Target, a conserved conjugative plasmid protein from Sulfolobus acidocaldarius: MELSEVEQRILKALLKKDKMTARELVDASHSSTSVLNPSLEHLIKLGLVNEEREHSFPRRRFVILTESGKEVAQLLVEIERIVEMKKASKSLSSS

Starting antibody Fv, numbered sequentially along each chain: VH: EVQLVESGGGLVQPGGSLRLSCAASGFSFKYYQMNWVRQAPGKGLEWVGFIRSKIRGETTEYSTSVKGRFTISRDNSKNTLYLQMNSLRAEDTAVYYCARSLGIFGLDFWGQGTLVTVSS VL: DIQMTQSPSSLSASVGDRVTITCRASSSVKYLHWYQQKPGKAPKLLIYDASSLQSGVPSRFSGSGSGTDYTLTISSLQPEDFATYYCQQDTSTPYTFGQGTKLEIK

The predicted pose of the binder on its target:
């Protein structure tokens, strides 16, 4: 099963901020609630994120990276760096 | 909690050698590029070099001012970064920081530094 | 080597002022970061990749720019913003820092 673009953005956002609500993740991943919820279910199934719900007011749902999720997120940013470095090298005339 | 703690600084004579260590905790050390950055007293920041992450083959790059004299290494089993400094010169006098980096995020966490003084 | 030149080298400003610091690269850069350093302390990342705010950094800090010209802005200066500010590129080795901008609060 492949990671969607939204799922990749969720993982990278959680690498920047350790613990986020679903509302914060909608904003950070540039998605909608209808896209976010299936994405979080998939990431939980893969063991890359966990959800926590507060037991007291306001009973917010928080999403955190698992240890595997941190590793995947770190690899995603390294891949992005490698791809961007290759693009910069091939476009030498852009300076 | 992310921590980086440098050690091994001190007073050394010109031509001498010194080994710095940077103990890391609170993050997946092997996936981060690790950097050394120095700051001479009253001066700005100077990048010394880095060692790439495990996935990038742990290759190194150095500034021209230290290349051939300094060697960066890492031990991922001990979460420790090293800087071996040989043929030290007065201009190597500085506070030496270790700092991690990953992808596009810059040097997002720094240690507090260790002072190296190269003087007769 | 890509040289980074900051302007101004120093400035004084009052609490509440809007402060702008510029950074110019000798050739185009892709990755530009801003750091704050207070006396006796290690540098602290403020802005990465030109405009992205690091976690825990107050929203009064912002960054903009591309190519060779970059700007750090503090929208309403606070007493704790007394520091030296550095830009830095890590597009290519050697990684290089600007010479620093010392911000003094009146």
């Amino acid at each position: 099963m492949e990671l969607s673009e939204v799922e990749q953005r969720i993982l990278k956002a959680l690498l920047k901020k350790d613990k986020m609500t679903a509302r914060e993740l909608v904003d950070a991943s540039h998605s909608s609630t209808s896209v976010l919820n299936p994405s979080l279910e998939h990431l939980i199934k893969l063991g890359l994120v966990n959800e926590e719900r507060e037991h007291s007011f306001p009973r917010r749902r928080f999403v955190i990276l698992t240890e595997s999720g941190k590793e995947v997120a770190q690899l995603l940013v390294e891949i992005e760096r490698i791809v961007e470095m290759k693009k910069a090298s091939k476009s030498l005339s852009s300076s | 909690e992310v921590q980086l703690v440098e050690s091994g600084g001190g007073l050394v004579q010109p031509g001498g050698s010194l080994r710095l260590s940077c103990a890391a905790s609170g993050f997946s050390f092997k996936y981060y590029q690790m950097n050394w950055v120095r700051q001479a007293p009253g001066k700005g920041l100077e990048w010394v070099g880095f060692i790439r992450s495990k996935i990038r083959g742990e290759t190194t790059e150095y500034s021209t001012s230290v290349k051939g004299r300094f060697t960066i290494s890492r031990d991922n089993s001990k979460n420790t970064l090293y800087l071996q400094m040989n043929s030290l010169r007065a201009e190597d006098t500085a506070v030496y920081y270790c700092a991690r980096s990953l992808g596009i995020f810059g040097l997002d966490f720094w240690g507090q530094g260790t002072l190296v003084t190269v003087s007769s | 080597d890509i040289q980074m030149t900051q302007s101004p080298s120093s400035l004084s400003a009052s609490v509440g002022d809007r402060v702008t610091i510029t950074c110019r690269a000798s050739s185009s850069v892709k990755y530009l970061h801003w750091y704050q350093q207070k006396p006796g302390k290690a540098p602290k990342l403020l802005i990465y990749d030109a405009s992205s705010l690091q976690s825990g950094v107050p929203s009064r800090f912002s960054g903009s720019g591309s190519g060779t010209d970059y700007t750090l802005t503090i929208s309403s200066l606070q007493p704790e913003d007394f520091a030296t500010y550095y830009c830095q590129q890590d597009t290519s080795t050697p990684y290089t820092f600007g010479q620093g901008t010392k911000l003094e609060i009146k």

All structures and binding effects described here are predicted, not measured.

## Trial 1

What happens with aspartate in place of VL Ser55, isoleucine in place of VL Thr91 and methionine in place of VL Ser92?

Result: Computed binding goes up, making this the running best. The starting design has no reliable pose, whereas VL Ile91 now lies against target Glu84, Met85 and Ala88. The other two make no stable contact, so nonpolar packing is a plausible cause, though no mutation is tested alone.

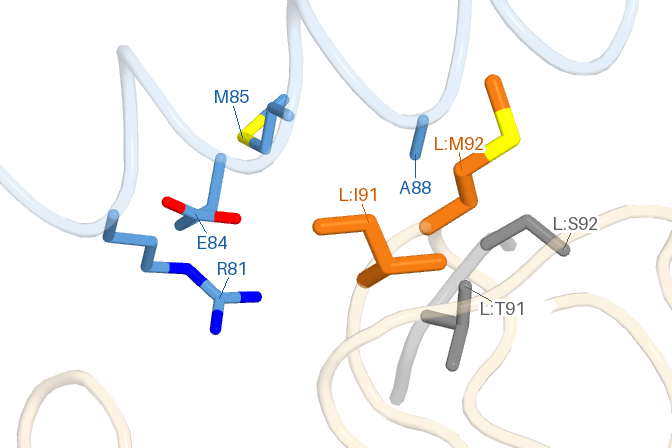
VL Ile91 and Met92 with target Arg81, Glu84, Met85 and Ala88 (old side chains gray, new orange, target blue). Each close-up shows one of several predicted models, with close polar atoms joined by dashes; some don't hold up in repeat predictions, and the text doesn't count them.

## Trial 2

What about leucine in place of VH Ile55 and valine in place of VH Ile104?

Result: Predicted binding is about the same, and the running best stands. VH residue 55 keeps target Leu75 but loses Glu71, while VH residue 104 still only grazes target Glu80. Both mutations preserve nonpolar character, which may explain the tolerance.

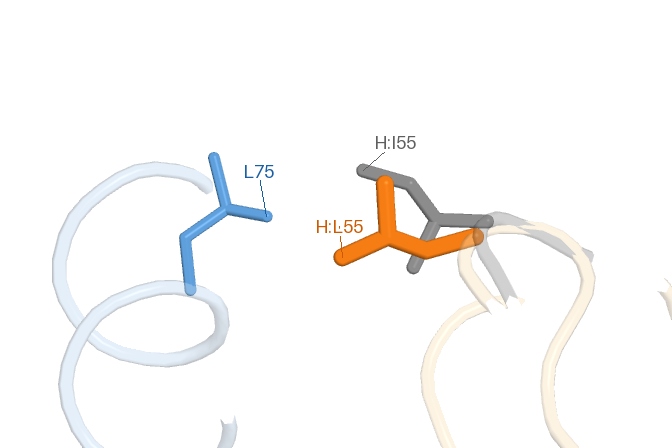
VH Leu55 beside target Leu75, with the old binder overlaid on the new pose.

## Trial 3

What follows from tyrosine in place of both VH Ile104 and VL Asp90, with glutamate in place of VL Tyr31?

Result: The mutations are predicted to impair binding greatly and are dropped. No reliable pose remains. Previously, VL Asp90 forms a salt bridge with target Arg81, and VL Tyr31 rests on target Glu84. Removing that charge pair and setting acid beside acid could both hurt.

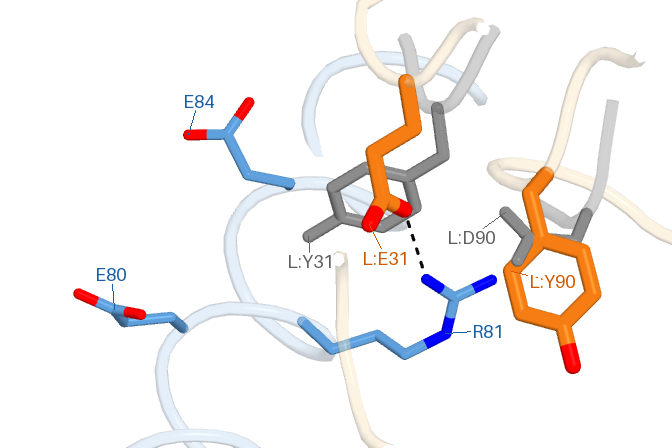
VL Glu31 and Tyr90 with target Glu80, Arg81 and Glu84.

## Trial 4

How does the design fare with tryptophan in place of VH Tyr31, glycine in place of VH Leu102 and arginine in place of VL Ser27?

Result: Computed binding hardly moves, so nothing is kept. VH Trp31 holds target Glu71 and Gln74 but loses Glu67 and Lys70. VH Gly102 gives up target Leu15 and Gln74, while VL Arg27 retains target Leu92. New packing between VH Ile104 and target Arg81 may offset the losses.

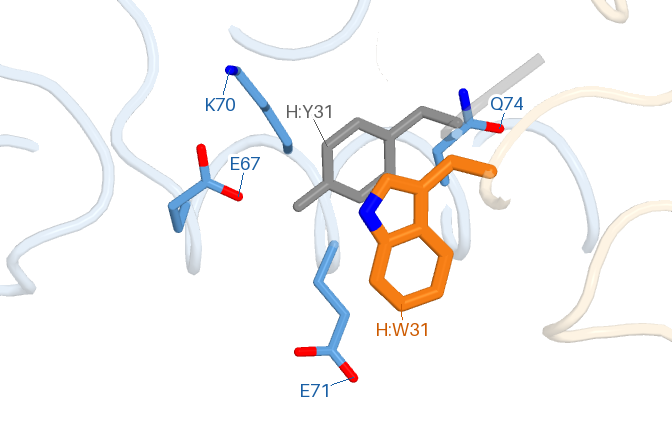
VH Trp31 with target Glu67, Lys70, Glu71 and Gln74.

## Trial 5

What comes of aspartate in place of VH Ser28 and valine in place of VH Gly103?

Result: The design is far more likely to bind, by the model, and becomes the running best. VH Asp28 turns a faint contact with target Lys70 into a salt bridge, despite nearby Glu67. VH Val103 trades glycine's backbone hydrogen bond to target Arg81 for packing on Val77 and Arg81, where VH Ile104 joins it. Charge pairing and nonpolar burial may both contribute.

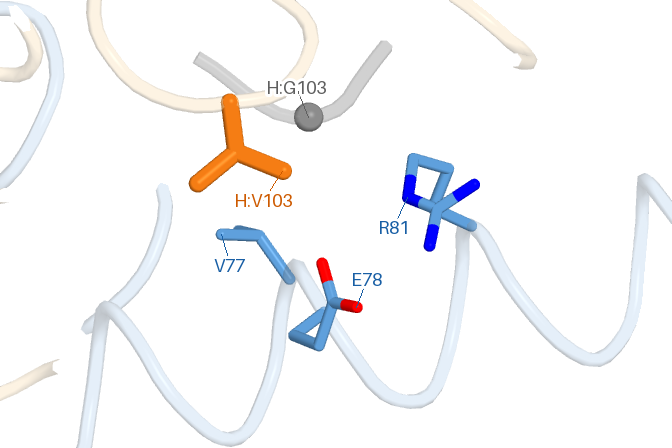
VH Val103 with target Val77, Glu78 and Arg81.

## Trial 6

What happens with lysine in place of VH Ser53, proline in place of VH Leu102 and aspartate in place of VH Phe105?

Result: Computed binding goes down sharply, and the mutations are discarded. The old residues contact target Gln74, Leu15 and the Lys12, Lys16 and Val77 patch, respectively; the variant has no dependable pose. Proline may distort the loop, and the new charges may fit poorly.

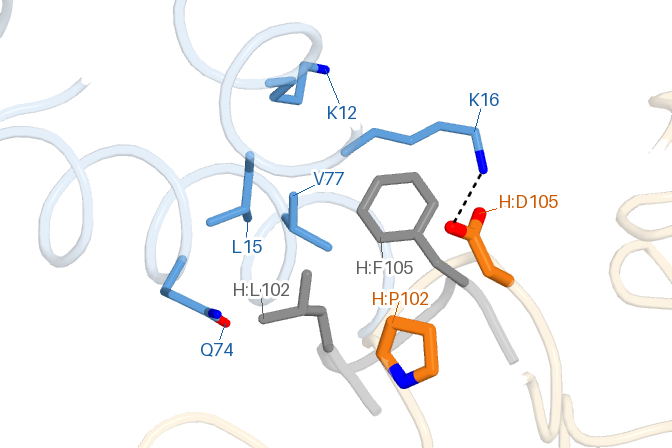
VH Asp105 and Pro102 with target Lys12, Leu15, Lys16, Gln74 and Val77.

## Trial 7

What about phenylalanine in place of VH Tyr31, threonine in place of VH Ile55 and glutamate in place of VL Gln54?

Result: This set is predicted to improve binding and is carried forward. VL Glu54 converts a hydrogen bond with target Lys16 into a salt bridge, a possible source of the gain. VH Phe31 still packs on target Glu67 and Lys70 without the hydroxyl's hydrogen bond. VH Thr55 keeps target Glu71 but loses Gln74.

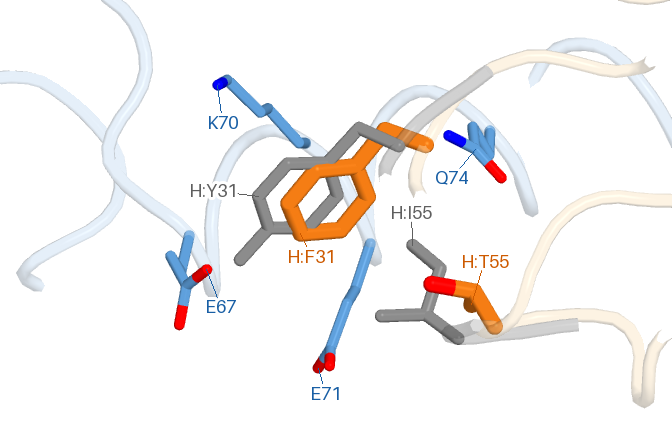
VH Phe31 and Thr55 with target Glu67, Lys70, Glu71 and Gln74.

## Trial 8

What follows from serine in place of VH Arg56, arginine in place of VL Tyr48 and tyrosine in place of VL Asp90?

Result: By the model, binding is less likely, so the running best stands. VH Ser56 swaps a salt bridge with target Glu78 for hydrogen bonds to Gln74 and Glu78. VL Tyr90 loses a faint contact with target Arg81. VL Arg48 only brushes target Lys16, where tyrosine packs, perhaps because the positive charges repel.

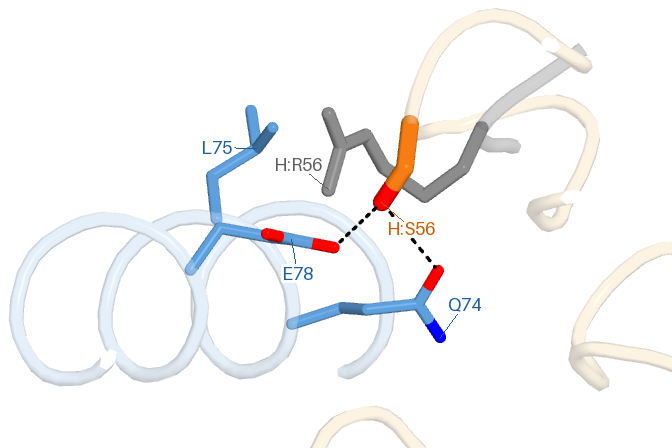
VH Ser56 with target Gln74, Leu75 and Glu78.

## Trial 9

What comes of phenylalanine in place of VH Asp28, tyrosine in place of VH Arg56 and alanine in place of VH Phe105?

Result: Computed binding falls steeply, and none is kept. Salt bridges to target Lys70 and Glu78 give way to packing, and VH Ala105 reaches target Lys16 but no longer Lys12. New contacts from VH Tyr56 to target Gln74 and Leu75 apparently cannot compensate.

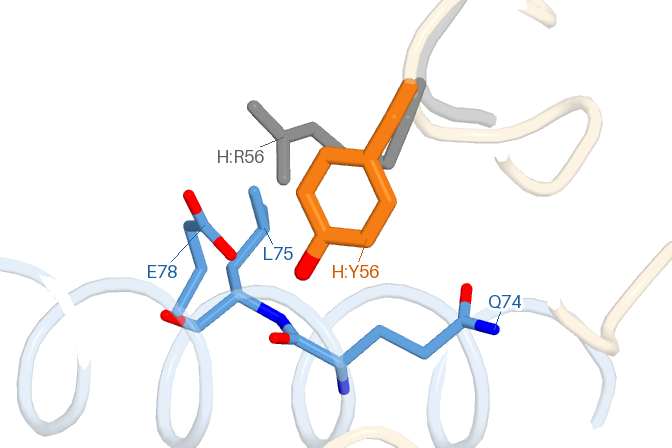
VH Tyr56 with target Gln74, Leu75 and Glu78.

## Trial 10

How does the design fare with threonine in place of VH Ser53, serine in place of VH Val103 and tryptophan in place of VL Ser27?

Result: It is much less likely to bind, by the model, and is set aside. VH Thr53 loses the hydrogen bond to target Gln74. VH Ser103 gains hydrogen bonds, but it and VH Ile104 stop packing on target Arg81. These losses may outweigh the wider reach of VL Trp27, which adds target Ala88, Ser89 and Ser91.

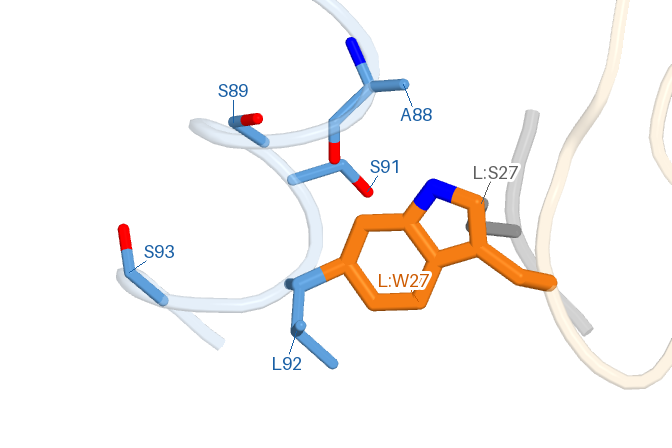
VL Trp27 with target Ala88, Ser89, Ser91, Leu92 and Ser93.

## Trial 11

What happens with asparagine in place of VH Arg56 and tryptophan in place of VL Ser27?

Result: Computed binding goes up, and both join the running best. VL Trp27 lies along target Ala88, Ser89 and Lys90, whereas serine meets only Leu92. VH Asn56 loses the salt bridge to target Glu78 and merely skims the surface. That bridge appears dispensable, and the broad ring may supply useful packing.

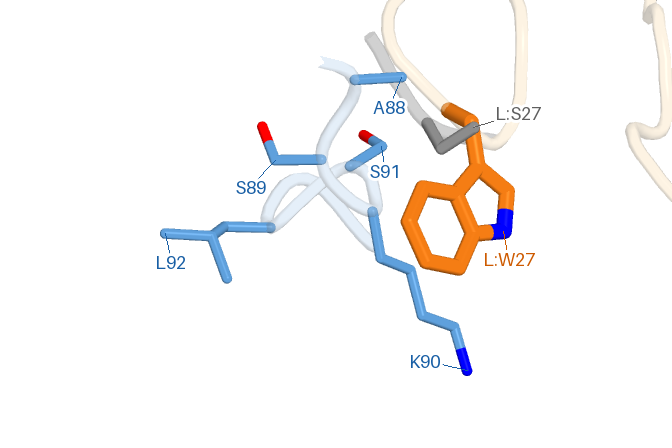
VL Trp27 with target Ala88 through Leu92.

## Trial 12

What about asparagine in place of VH Arg52, tyrosine in place of VH Leu102 and valine in place of VL Ile91?

Result: Together they are predicted to impair binding severely and are dropped. VH Asn52 exchanges a like-charge approach to target Arg81 for a hydrogen bond to Glu78, and VH Tyr102 adds target Gln74. However, VL Val91 loses target Met85 and the backbone bond to Arg81, and VH Asp28 loses its salt bridge. Those losses seem to dominate.

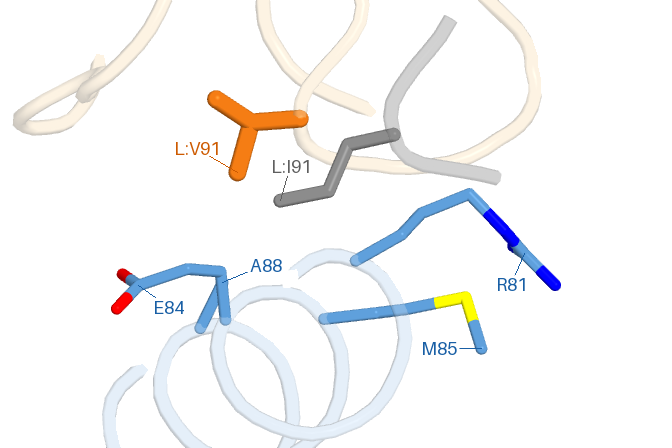
VL Val91 with target Arg81, Glu84, Met85 and Ala88.

## Trial 13

What follows from valine in place of VH Ile104 and serine in place of VL Trp27?

Result: Computed binding goes down, leaving the running best unchanged. VH Val104 retains target Val77 and Arg81. VL Ser27 trades packing along target Ala88 to Lys90 for a hydrogen bond to Ala88's backbone and contact with Leu92. Since valine appears tolerated in trial 2, losing the ring is the likelier cause.

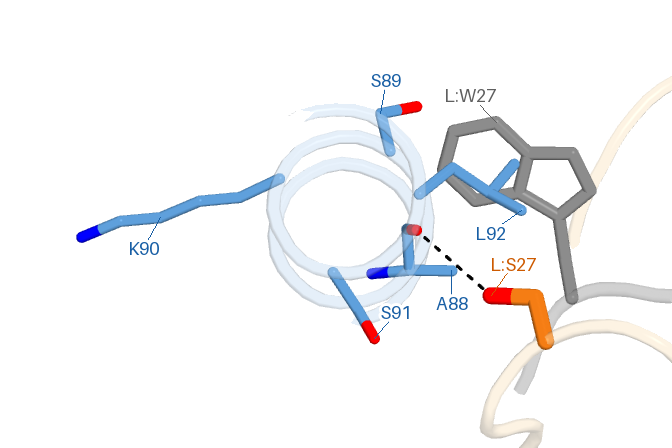
VL Ser27 with target Ala88 through Leu92.

## Trial 14

What comes of alanine in place of VH Thr55, tyrosine in place of VH Asn56 and isoleucine in place of VH Leu102?

Result: The model makes binding less likely, so none is retained. VH Ala55 loses target Gln74 and Leu75, VH Tyr56 settles against target Leu75 and Glu78, and VH Ile102 keeps target Leu15. VH Val103 also leaves target Val77, so lost packing may outweigh the gains.

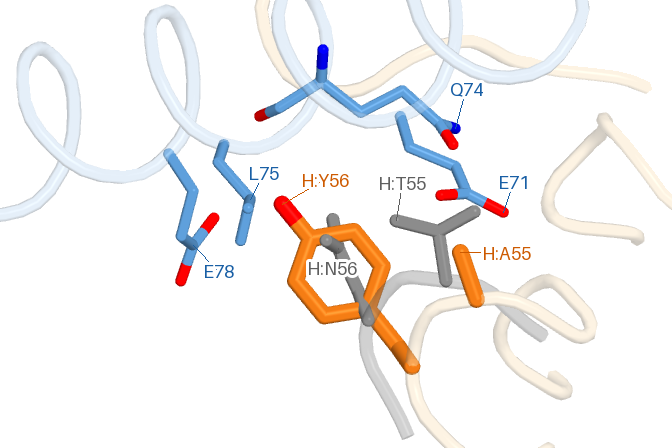
VH Tyr56 and Ala55 with target Glu71, Gln74, Leu75 and Glu78.

## Trial 15

What happens with arginine in place of VH Val103, alanine in place of VL Tyr48 and glutamate in place of VL Asp55?

Result: A large fall in computed binding leaves the running best in place. VH Arg103 pairs with target Glu78 but abandons Val77 and brings positive charge beside Arg81. Target Lys16 loses its packing with VL Tyr48 and its salt bridge with VH Asp108. Either disruption could be responsible; VL Glu55 makes no lasting contact.

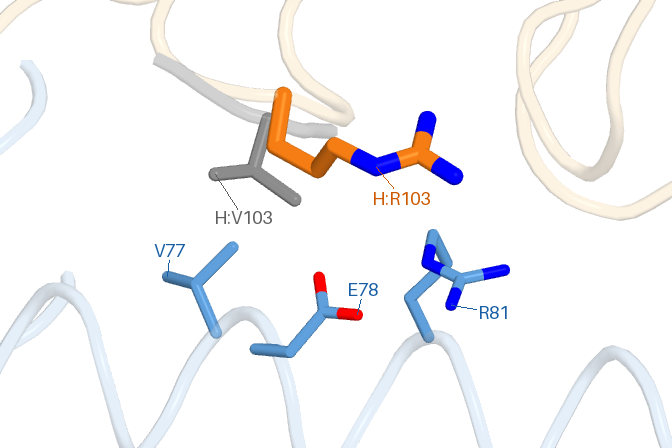
VH Arg103 with target Val77, Glu78 and Arg81.

## Trial 16

What about tryptophan in place of VH Thr55 and tyrosine in place of VL Ser28?

Result: The pair is predicted to impair binding and is discarded. VH Trp55 keeps target Glu71 but loses Gln74 and Leu75. VL Tyr28 meets target Ala88 but forfeits the hydrogen bonds to Ser89's backbone. The rings may be too bulky here.

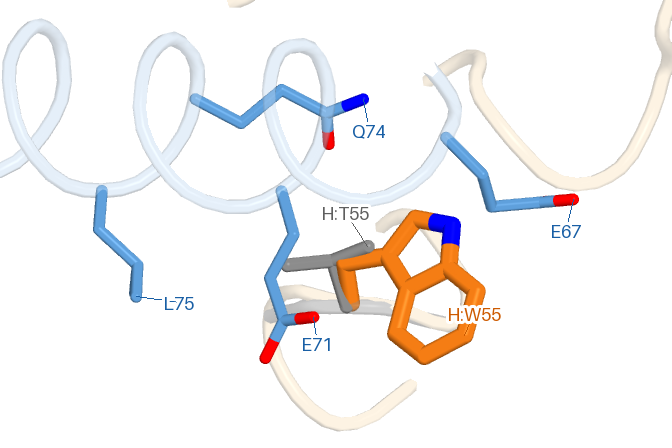
VH Trp55 with target Glu67, Glu71, Gln74 and Leu75.

## What the target wants

The overall best combines the mutations of trials 1, 5, 7 and 11 and is far more likely to bind than the start, by the model.

Its sequence: VH: EVQLVESGGGLVQPGGSLRLSCAASGFDFKFYQMNWVRQAPGKGLEWVGFIRSKTNGETTEYSTSVKGRFTISRDNSKNTLYLQMNSLRAEDTAVYYCARSLVIFGLDFWGQGTLVTVSS VL: DIQMTQSPSSLSASVGDRVTITCRASWSVKYLHWYQQKPGKAPKLLIYDASSLEDGVPSRFSGSGSGTDYTLTISSLQPEDFATYYCQQDIMTPYTFGQGTKLEIK

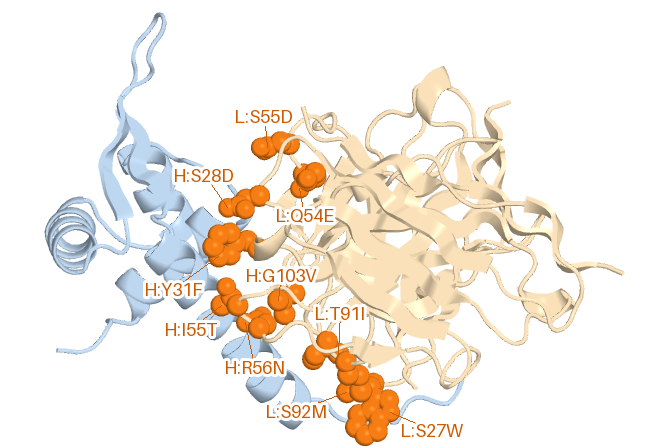
The final complex, with the target pale blue, the binder pale orange and mutated side chains as orange spheres.

The predictions favor a nonpolar core: branched side chains at VH 103 and 104 against target Val77 and Arg81, isoleucine at VL 91 against target Glu84 and Met85, and phenylalanine at VH 105 against target Lys12 and Lys16. Aromatic rings flank it, VH 31 on the target helix from Glu67 to Gln74 and VL 27 on the target loop from Ala88 to Lys90.

They also favor acids facing lysines: VH Asp28 at target Lys70, and VL Glu54 and VH Asp108 at target Lys16, which VL Tyr48 also covers. Small hydrogen-bonding serines suit VH 53 and VL 28.

Although the mutations come in groups, the predictions argue against polar or charged residues at VH 103, shrinking VH 105 or VL 91, removing the ring at VL 48, and placing bulky rings at VH 55, VH 56, VL 28 or VL 90.